# Side-chain substitutions in a minibinder against a Rhodospirillaceae spore coat protein

A phenylalanine in a surface loop, with a proline beside it, is the landmark of this site on a spore coat protein from Rhodospirillaceae. An 88-residue minibinder is modelled with its first and third helices against that loop and a nearby strand. All the structures here, and every gain, loss or tie in binding, come from computation rather than measurement.

Target sequence: MKSGIIVFARLNSMRLPRKALIKIAGIRLIDRVLNRVQKAEGASITVVATTDTSLDDQLVEYLEGRDVYIYRGSGSDVALRAACCAKFHNLDCFVRISGDSPFIDSDLITRALLKYKTGSFDLVTNVFPRTFPRGVSVEVIKTQAIQRLLELTQQEFYTEHVTPYFYDNSDKFSIKNIFSNNVAFREANLAVDTPTDLKRINWILETFGEGLDLSLLAEKSNLWNSEQCD

Starting binder sequence: NLSEEEIEQQNDLFFENFKGVLKVYLEGKRKGLSLEETEALADKAVDKFIEENKDKILMSKEEFKKRMLELVKRAKDYLLQYMNSPNQ

Co-folded model of the target and the binder:
């Protein structure tokens, strides 16, 4: 069984233009994601999946020289891009990772891959329901399951967001969710999507450094939310 | 105190109950129910699940329901996105 990590990133972002290349405490967002995902165990390769539009040429040029594969596919159909990427690399399953997750947790990726290998699952996830911080989503998807999704729907919502199709049809797919009981995770947000997110993540890194584990990151995100302006 | 295996079994029960709640929200949207009507049906579905599985639940009925309602509350953004999406 061959598995890979597929990081989805593109430069077209309305709220944070060219988000993947923005520096956060001196290190570009895409590099923060890749540095963490490459520490995970149980995957043979790491691929950055981006679009074949010229807007993303700069991202591709930047990633040349990193120890990752680059796959370019559909600009609008994310499910198709994922399925074609997985087929091109002969992956039996892949871990879907967002390029806006600078604190993605390599131990969570490893744990999800191990759990996937314990049974015959279509999907192992930590978002259905979510009990971990936003910004550390991990979804291990069987390649045959996403191929089946593409046969069963052409609705833009599902082809853009991918995994909601599995969740909306959870009686037709074998799904395993990974839970946490840590209450600090429930309100924490470690993703970067808006300028406010960027301020929060910069504050965490500049104030507490690079070495916080997930529990501490969540606590600092919650602390920022309590508005320590005083 | 529960073993790791017992915790995993309880998490499996929470997951099955959560899937049942999601189906209540999908059915409420299909029938045109208000959010308030749908939430009332979801609460009843949680109670029914607890009664049907009381021999497998390794905590008080009140504690299980409290944790389940917390999961539903935290999942509400996802569930509400469904209630507000166009029918396709």
């Amino acid at each position: 069984m061959k598995s890979g990590i597929i990081v989805f990133a593109r430069l077209n972002s309305m709220r944070l233009p060219r988000k993947a290349l923005i520096k956060i405490a001196g290190i570009r967002l895409i590099d923060r994601v890749l540095n963490r995902v490459q520490k995970a165990e149980g995957a043979s390769i790491t691929v950055v999946a981006t679009t074949d539009t010229s807007l993303d040429d700069q991202l591709v040029e930047y990633l040349e020289g990193r120890d990752v594969y680059i796959y370019r596919g559909s600009g609008s159909d994310v499910a198709l891009r994922a399925a074609c990427c997985a087929k091109f690399h002969n992956l039996d399953c892949f871990v879907r990772i967002s390029g806006d997750s600078p604190f993605i947790d390599s131990d969570l990726i490893t744990r999800a891959l191990l759990k996937y290998k314990t049974g015959s699952f279509d999907l192992v996830t930590n978002v259905f329901p979510r009990t971990f911080p936003r910004g550390v989503s991990v979804e291990v998807i069987k390649t045959q399951a996403i191929q089946r999704l593409l046969e069963l729907t052409q609705q833009e919502f599902y082809t853009e967001h991918v995994t909601p199709y599995f969740y909306d049809n959870s009686d037709k797919f074998s799904i395993k969710n990974i839970f946490s009981n840590n209450v600090a995770f429930r309100e924490a947000n470690l993703a970067v999507d808006t300028p406010t997110d960027l301020k929060r993540i910069n504050w965490i890194l500049e104030t507490f450094g690079e070495g916080l584990d997930l529990s501490l990151l969540a606590e600092k995100s919650n602390l920022w939310n309590s508005e320590q302006c005083d | 105190n529960l073993s790791e295996e017992e915790i995993e079994q309880q998490n499996d029960l929470f997951f099955e109950n959560f899937k049942g709640v999601l189906k209540v929200y999908l059915e409420g949207k299909r029938k045109g129910l208000s959010l308030e009507e749908t939430e009332a049906l979801a609460d009843k579905a949680v109670d029914k699940f607890i009664e049907e599985n009381k021999d497998k639940i390794l905590m008080s009925k009140e504690e299980f329901k409290k944790r389940m309602l917390e999961l539903v509350k935290r999942a509400k953004d996802y569930l509400l996105q469904y209630m507000n999406s166009p029918n396709q």

The loop pair is Phe128 and Pro129; throughout, residues numbered above 100 are the target's and the rest are the binder's. Binder Phe15, Phe18 and Leu22 on helix 1, and Leu71 and Tyr78 on helix 3, gather around this pair. Binder Glu8, Asp12 and Asp77 add salt bridges to basic target residues. Each design is made from the best sequence so far, the working design, and compared with it.

## Asp12→Ile

With Asp12→Ile, the complex is predicted to form about as readily as before. The helix 1 aspartate makes a salt bridge with target Lys176, which isoleucine only grazes, and binder Leu71 loses contact with target Phe179. The ion pair seems dispensable, perhaps because binder Glu8 also pairs with that lysine. The starting sequence remains the working design.

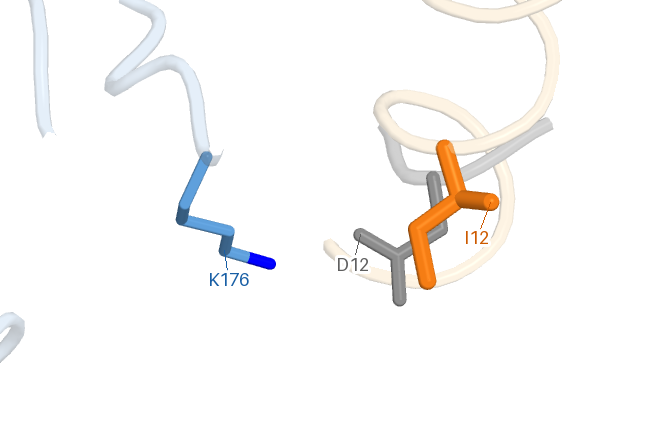
Asp12→Ile beside target Lys176, with the old side chain in gray, the new one in orange and the target in blue. In every panel, a dashed line is a polar contact in that particular model; the description keeps to bonds found in a majority of the models.

## Ala75→Asn

For this binder, Ala75→Asn helps predicted binding greatly. Alanine on helix 3 scarcely reaches target Pro129, whereas asparagine rests against Pro129 and Arg130 and hydrogen-bonds to the Arg130 backbone. A short amide probably suits this spot because it fills the gap while giving the loop's main chain a polar partner.

The surroundings adjust too, and may contribute. Binder Leu26 meets target Asp168, Arg67 hydrogen-bonds to Asn181, and Arg74 trades a close approach to the like charge of Arg186 for a hydrogen bond to the Thr131 backbone. Asn75 is carried forward.

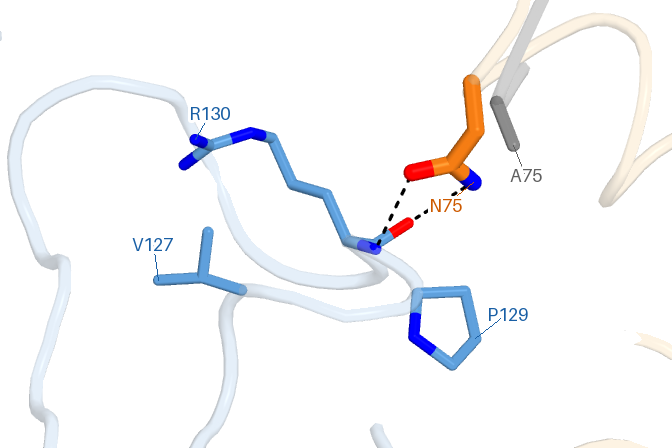
Ala75→Asn with target Val127, Pro129 and Arg130.

## Phe15→Gln

Phe15→Gln improves modelled binding over the working design. The phenyl ring on helix 1 lies against target Phe128, Pro129, Ile175 and Asn177. Glutamine hydrogen-bonds to the backbones of Phe128, Ile175 and Asn177 while touching Pro129, Asn177 and Phe179. The likely advantage is that this junction of loop and strand offers main-chain groups that a phenyl ring can only cover. The gain comes despite binder Leu26 losing its contact with Asp168, and Tyr78 its packing against Phe128 and Tyr167. Gln15 joins the working design.

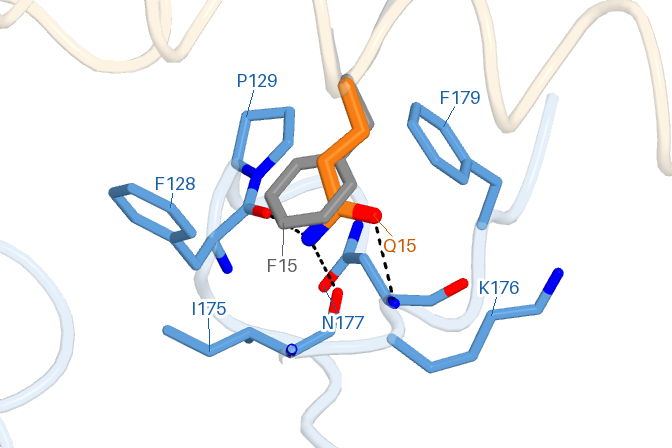
Phe15→Gln among target Phe128, Pro129, Ile175, Asn177 and Phe179.

## Leu71→Ile

For Leu71→Ile, the computed verdict is neutral. Leucine on helix 3 touches target Pro129 and Phe179; its isomer keeps only the proline, while binder Tyr78 returns to Phe128. These small changes in nonpolar contact may offset each other, and Leu71 stays.

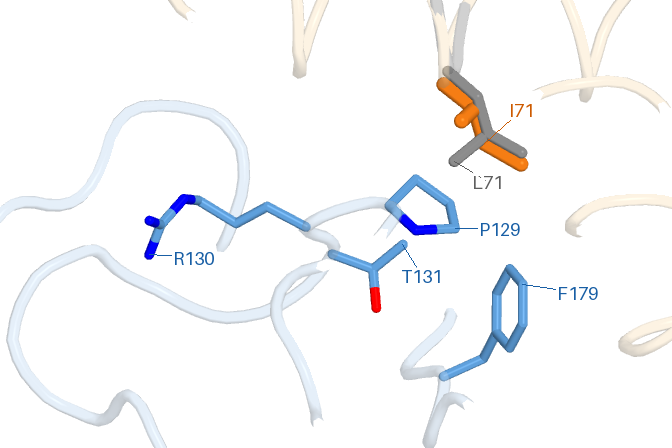
Leu71→Ile near target Pro129, Arg130, Thr131 and Phe179.

## Arg74→Met

The sequence containing Arg74→Met is expected to bind about as tightly as the working design. Arginine on helix 3 lies along target Thr131 and Arg186. Methionine does the same, and also touches Arg130 and hydrogen-bonds to it through its own backbone. A long, flexible side chain appears to serve with or without a charge. The substitution is not adopted here.

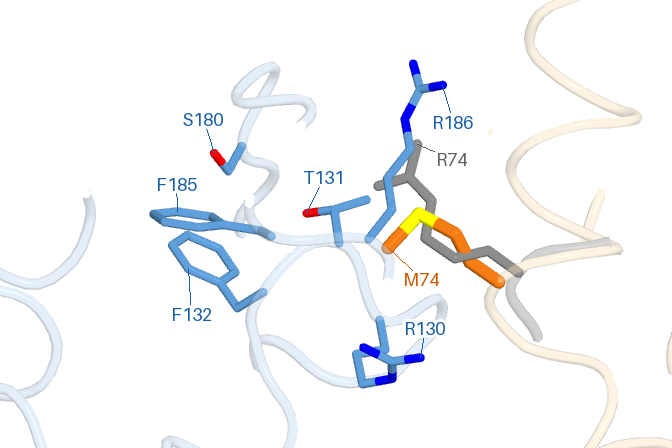
Arg74→Met with target Arg130, Thr131, Phe132 and Arg186.

## Leu22→Val

After Leu22→Val, the modelled complex forms about as readily. Both side chains reach from helix 1 to target Phe128, so the smaller one apparently covers enough of the ring. Binder Leu26 and Tyr78 regain their contacts with Asp168 and Phe128, respectively, without a clear benefit. The working design is unchanged.

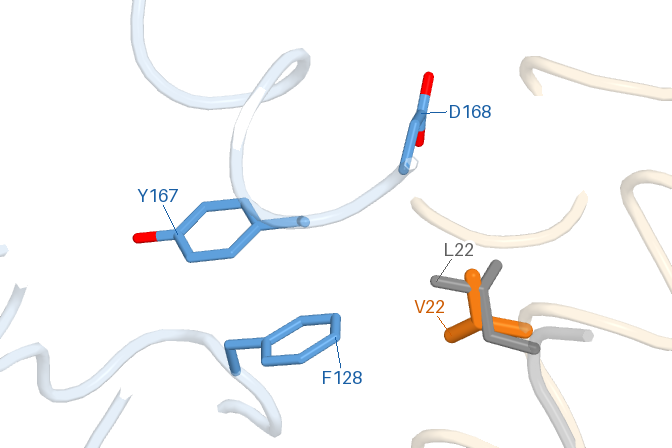
Leu22→Val near target Phe128, Tyr167 and Asp168.

## Leu22→Val, Leu71→Ile, Arg74→Met and Tyr82→Ile

Together, Leu22→Val, Leu71→Ile, Arg74→Met and Tyr82→Ile help predicted binding. Val22 holds target Phe128, Ile71 keeps Pro129 but gives up Phe179, and Met74 keeps Thr131 and Arg186 while its backbone bonds to Arg130. Farther along helix 3, Tyr82 loses its hydrogen bond to target Asp168, which isoleucine merely brushes. Elsewhere, binder Leu26 settles against Asp168, Tyr78 against Phe128 and Gln81 against Phe157.

The first three substitutions are each neutral alone, but Tyr82→Ile is not tested separately, so the gain could come from it or from the combination. All four enter the working design.

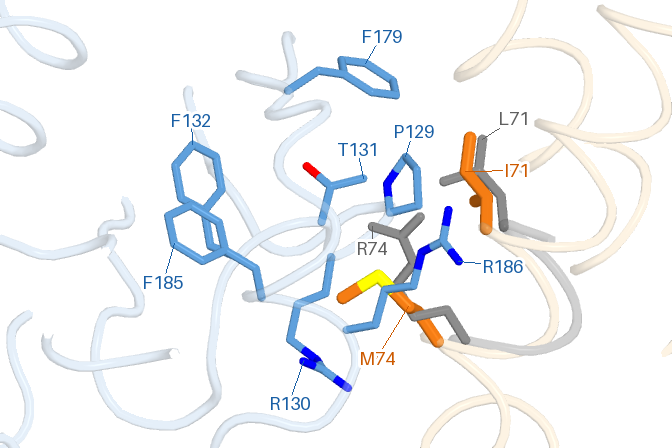
Arg74→Met and Leu71→Ile with target Pro129, Arg130, Thr131, Phe179 and Arg186.

## Glu70→Arg

With Glu70→Arg, computed binding holds steady. Glutamate on helix 3 forms a salt bridge with target Arg186; arginine still lies against that residue but brings like charges together. The contacts do not explain why this is tolerated, though water may screen the charges. Glu70 is retained.

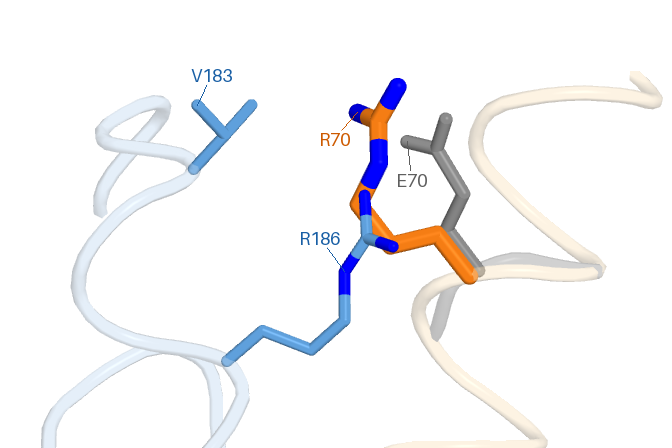
Glu70→Arg beside target Val183 and Arg186.

## Asn75→Tyr

For Asn75→Tyr, the prediction is strongly unfavorable. Tyrosine reaches target Phe128 and Pro129 but gives up both the packing and the backbone hydrogen bond at Arg130. Binder Gln15 also comes away from Pro129, and Tyr78 from Phe128. The ring is probably too long to reproduce the amide's bond, and may crowd its neighbors. Asn75 stays.

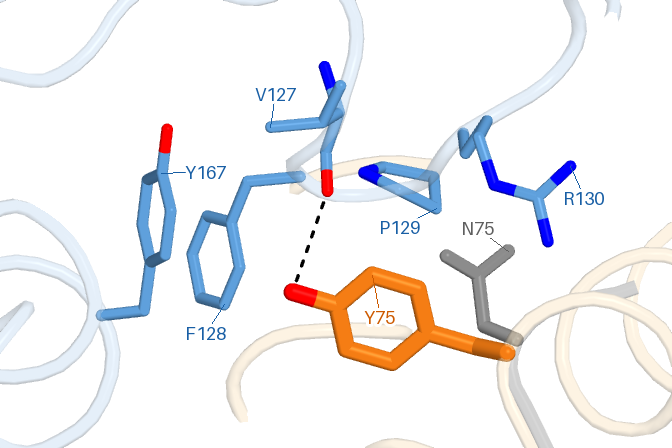
Asn75→Tyr with target Val127, Phe128, Pro129, Arg130 and Tyr167.

## Phe18→Val

The design carrying Phe18→Val is predicted to bind with much the same strength. Phenylalanine on helix 1 spans target Phe128 and Pro129, while valine reaches only the proline. Other binder residues, including Val22 and Tyr78, may cover Phe128 well enough without it. The working design keeps Phe18.

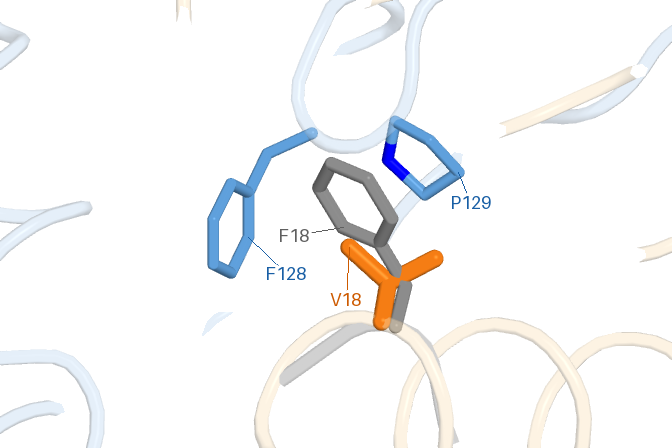
Phe18→Val beside target Phe128 and Pro129.

## Glu8→Asp, Phe14→Leu, Gln15→Lys and Lys23→Arg

With Glu8→Asp, Phe14→Leu, Gln15→Lys and Lys23→Arg, all on helix 1, the complex is expected to form about as readily. The conservative changes keep their partners: Asp8 pairs with target Lys115 and Lys176, Leu14 touches Phe179, and Arg23 pairs with Asp171. Lys15 preserves glutamine's packing and its bond to the Ile175 backbone, but not the bonds to Phe128 and Asn177. A new salt bridge from binder Lys19 to Asp171 and a hydrogen bond from Gln88 to Gln155 may compensate. None of these substitutions is kept.

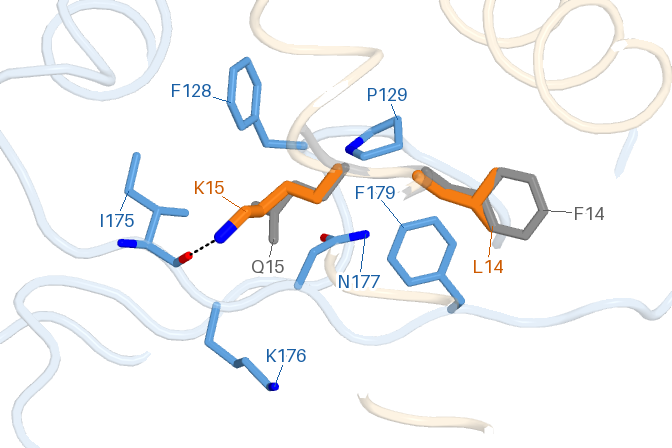
Gln15→Lys and Phe14→Leu among target Phe128, Pro129, Ile175, Asn177 and Phe179.

## Gln15→Trp, Phe18→Asn, Leu26→Arg and Met74→Thr

Combining Gln15→Trp, Phe18→Asn, Leu26→Arg and Met74→Thr hinders modelled binding severely. Tryptophan spreads across the target's loop and strand, but of glutamine's backbone bonds it keeps only that to Ile175. Asn18 loses Phe128, and Thr74 keeps Arg186 but loses Arg130 and Thr131. Binder Lys19 also leaves Phe128 and Ser170, and Glu8 no longer lies against Lys176.

New hydrogen bonds to the target backbone, from Arg26 to Tyr167 and Asp168 and from Tyr78 to Tyr167, do not rescue the design. Bulk at position 15 and thinner packing around the loop are plausible causes, but they cannot be separated. The set is dropped.

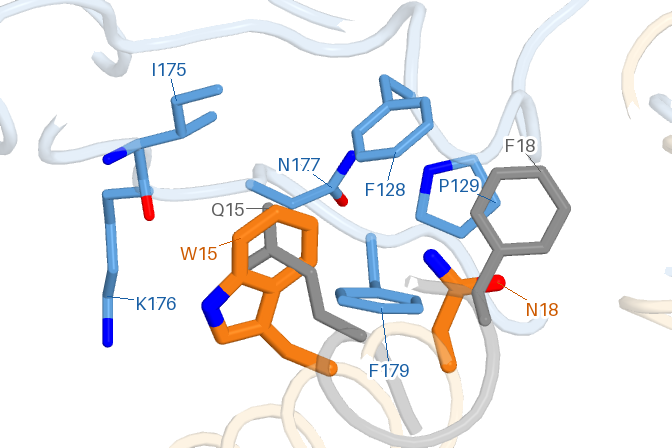
Gln15→Trp and Phe18→Asn among target Phe128, Pro129, Ile175, Asn177 and Phe179.

## Asp12→Glu, Phe18→Leu, Val22→Ile and Asn75→Thr

With Asp12→Glu, Phe18→Leu, Val22→Ile and Asn75→Thr, predicted binding deteriorates sharply. Glu12 retains the salt bridge to target Lys176, Leu18 still covers Phe128 and Pro129, and Ile22 still meets Phe128. Thr75, however, loses Pro129 and hardly reaches Arg130, leaving the backbone bond unmade.

Binder Gln15 shifts its packing from Asn177 and Phe179 to Phe128, Glu8 loses packing against Lys176, and Arg67 approaches the like charge of Arg186, although Lys73 gains a salt bridge to Glu187. Losing Asn75 is the leading suspect, given the tyrosine result, but this design does not isolate it. The working design stands.

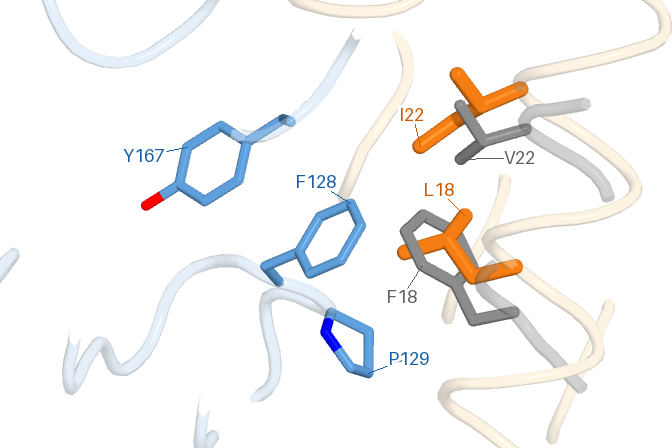
Phe18→Leu and Val22→Ile with target Phe128, Pro129 and Tyr167.

## Leu26→Met

For Leu26→Met, the computed effect on binding is neutral. Either side chain on helix 1 leans against target Asp168, and neither offers its carboxylate a polar partner. Binder Gln88 gains a hydrogen bond to target Gln155 to no evident advantage. Leu26 stays.

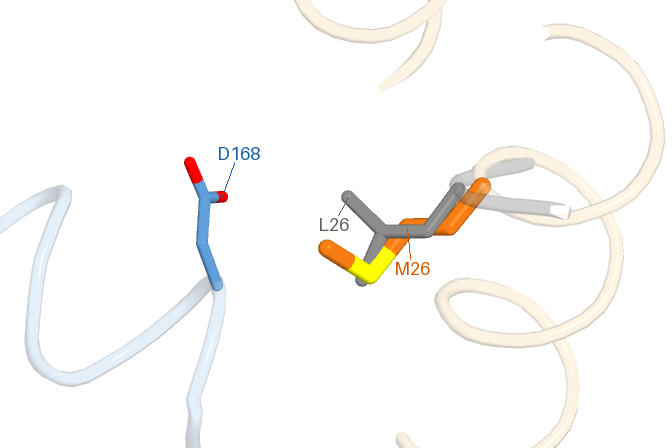
Leu26→Met beside target Asp168.

## Gln15→Asp, Lys19→Phe, Leu26→His and Asp77→Trp

The sequence containing Gln15→Asp, Lys19→Phe, Leu26→His and Asp77→Trp is predicted to bind far more loosely. Asp15 pairs with target Lys176 and still touches Asn177, but loses all of glutamine's backbone bonds, perhaps because a carboxylate has no hydrogen to donate and this side chain is shorter. Phe19 keeps Phe128 and exchanges Ser170 for Ile175. His26 leaves Asp168 for Asn169 and Asp171, with a hydrogen bond to Ser170.

On helix 3, Trp77 forfeits the salt bridge to target Arg134 and finds no lasting partner. Binder Glu8 and Gln81 also lose packing against Lys176 and Phe157, respectively. The losses at positions 15 and 77 look the most costly, though neither is tested alone. Nothing is carried forward.

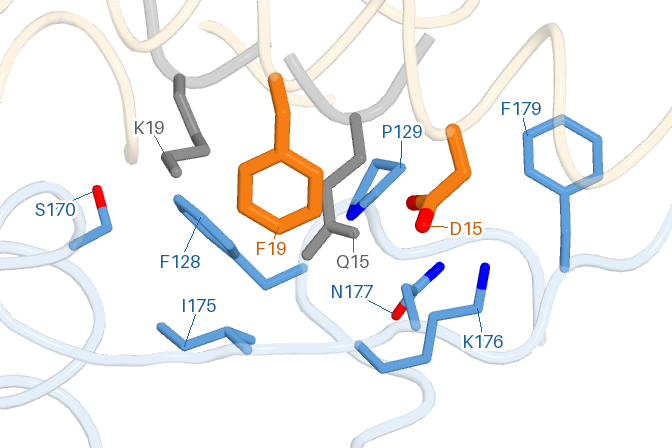
Gln15→Asp and Lys19→Phe with target Phe128, Ser170, Ile175, Lys176 and Asn177.

## Leu26→Ala

After Leu26→Ala, the complex is predicted to form about as readily. Alanine is too short to maintain leucine's contact with target Asp168, while binder Tyr78 gains a hydrogen bond to the Tyr167 backbone. Taken with the methionine result, this suggests that packing from position 26 contributes little. The working design keeps leucine.

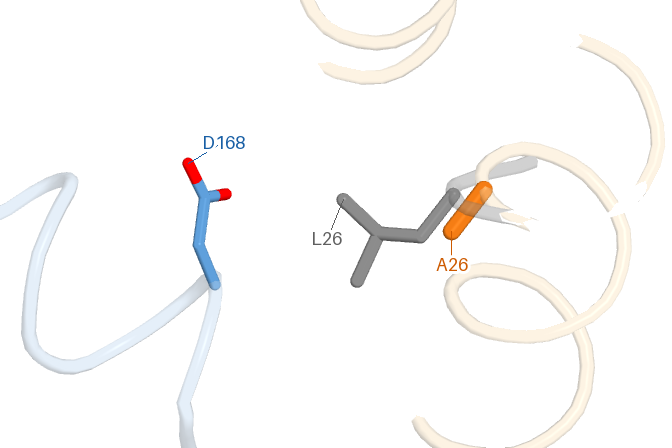
Leu26→Ala near target Asp168.

## The resulting design and what the target wants

The best design carries Phe15→Gln, Leu22→Val, Leu71→Ile, Arg74→Met, Ala75→Asn and Tyr82→Ile. It is predicted to bind far better than the start, and its interface is modelled with confidence.

Final binder sequence: NLSEEEIEQQNDLFQENFKGVVKVYLEGKRKGLSLEETEALADKAVDKFIEENKDKILMSKEEFKKRMLEIVKMNKDYLLQIMNSPNQ

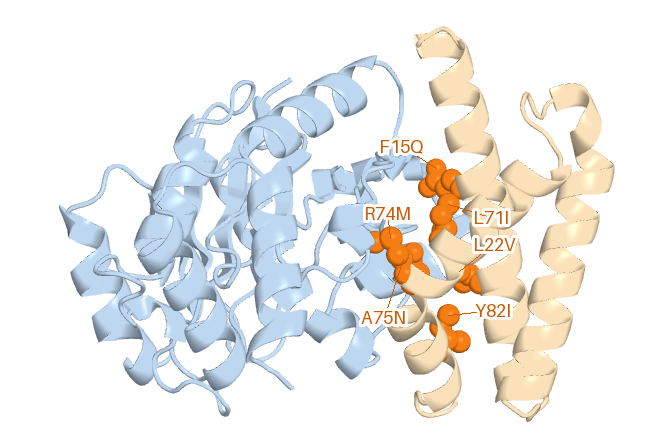
The whole final complex, with the target in pale blue, the binder in pale orange and the side chains that differ from the start as orange spheres.

Above all, the predictions favor binder amides that reach the target's backbone: asparagine at position 75 for Arg130, and glutamine at 15 for Phe128, Ile175 and Asn177. Lysine at 15 is tolerated in one combination. Around these, the favored designs cover target Phe128 and Pro129 with nonpolar or aromatic side chains at 18, 22, 71 and 78, with latitude in size or shape at the first three. At 74, a long side chain, either arginine or methionine, lies along Thr131 and Arg186.

Position 26 is forgiving, and the salt bridges from 12 and 70 can each be given up at little predicted cost. The one from Asp77 is safer kept, since its removal is never tested alone. The predictions argue most directly against tyrosine at 75. On the weaker evidence of combined substitutions, they also discourage threonine at 74 or 75, tryptophan or aspartate at 15, and asparagine at 18.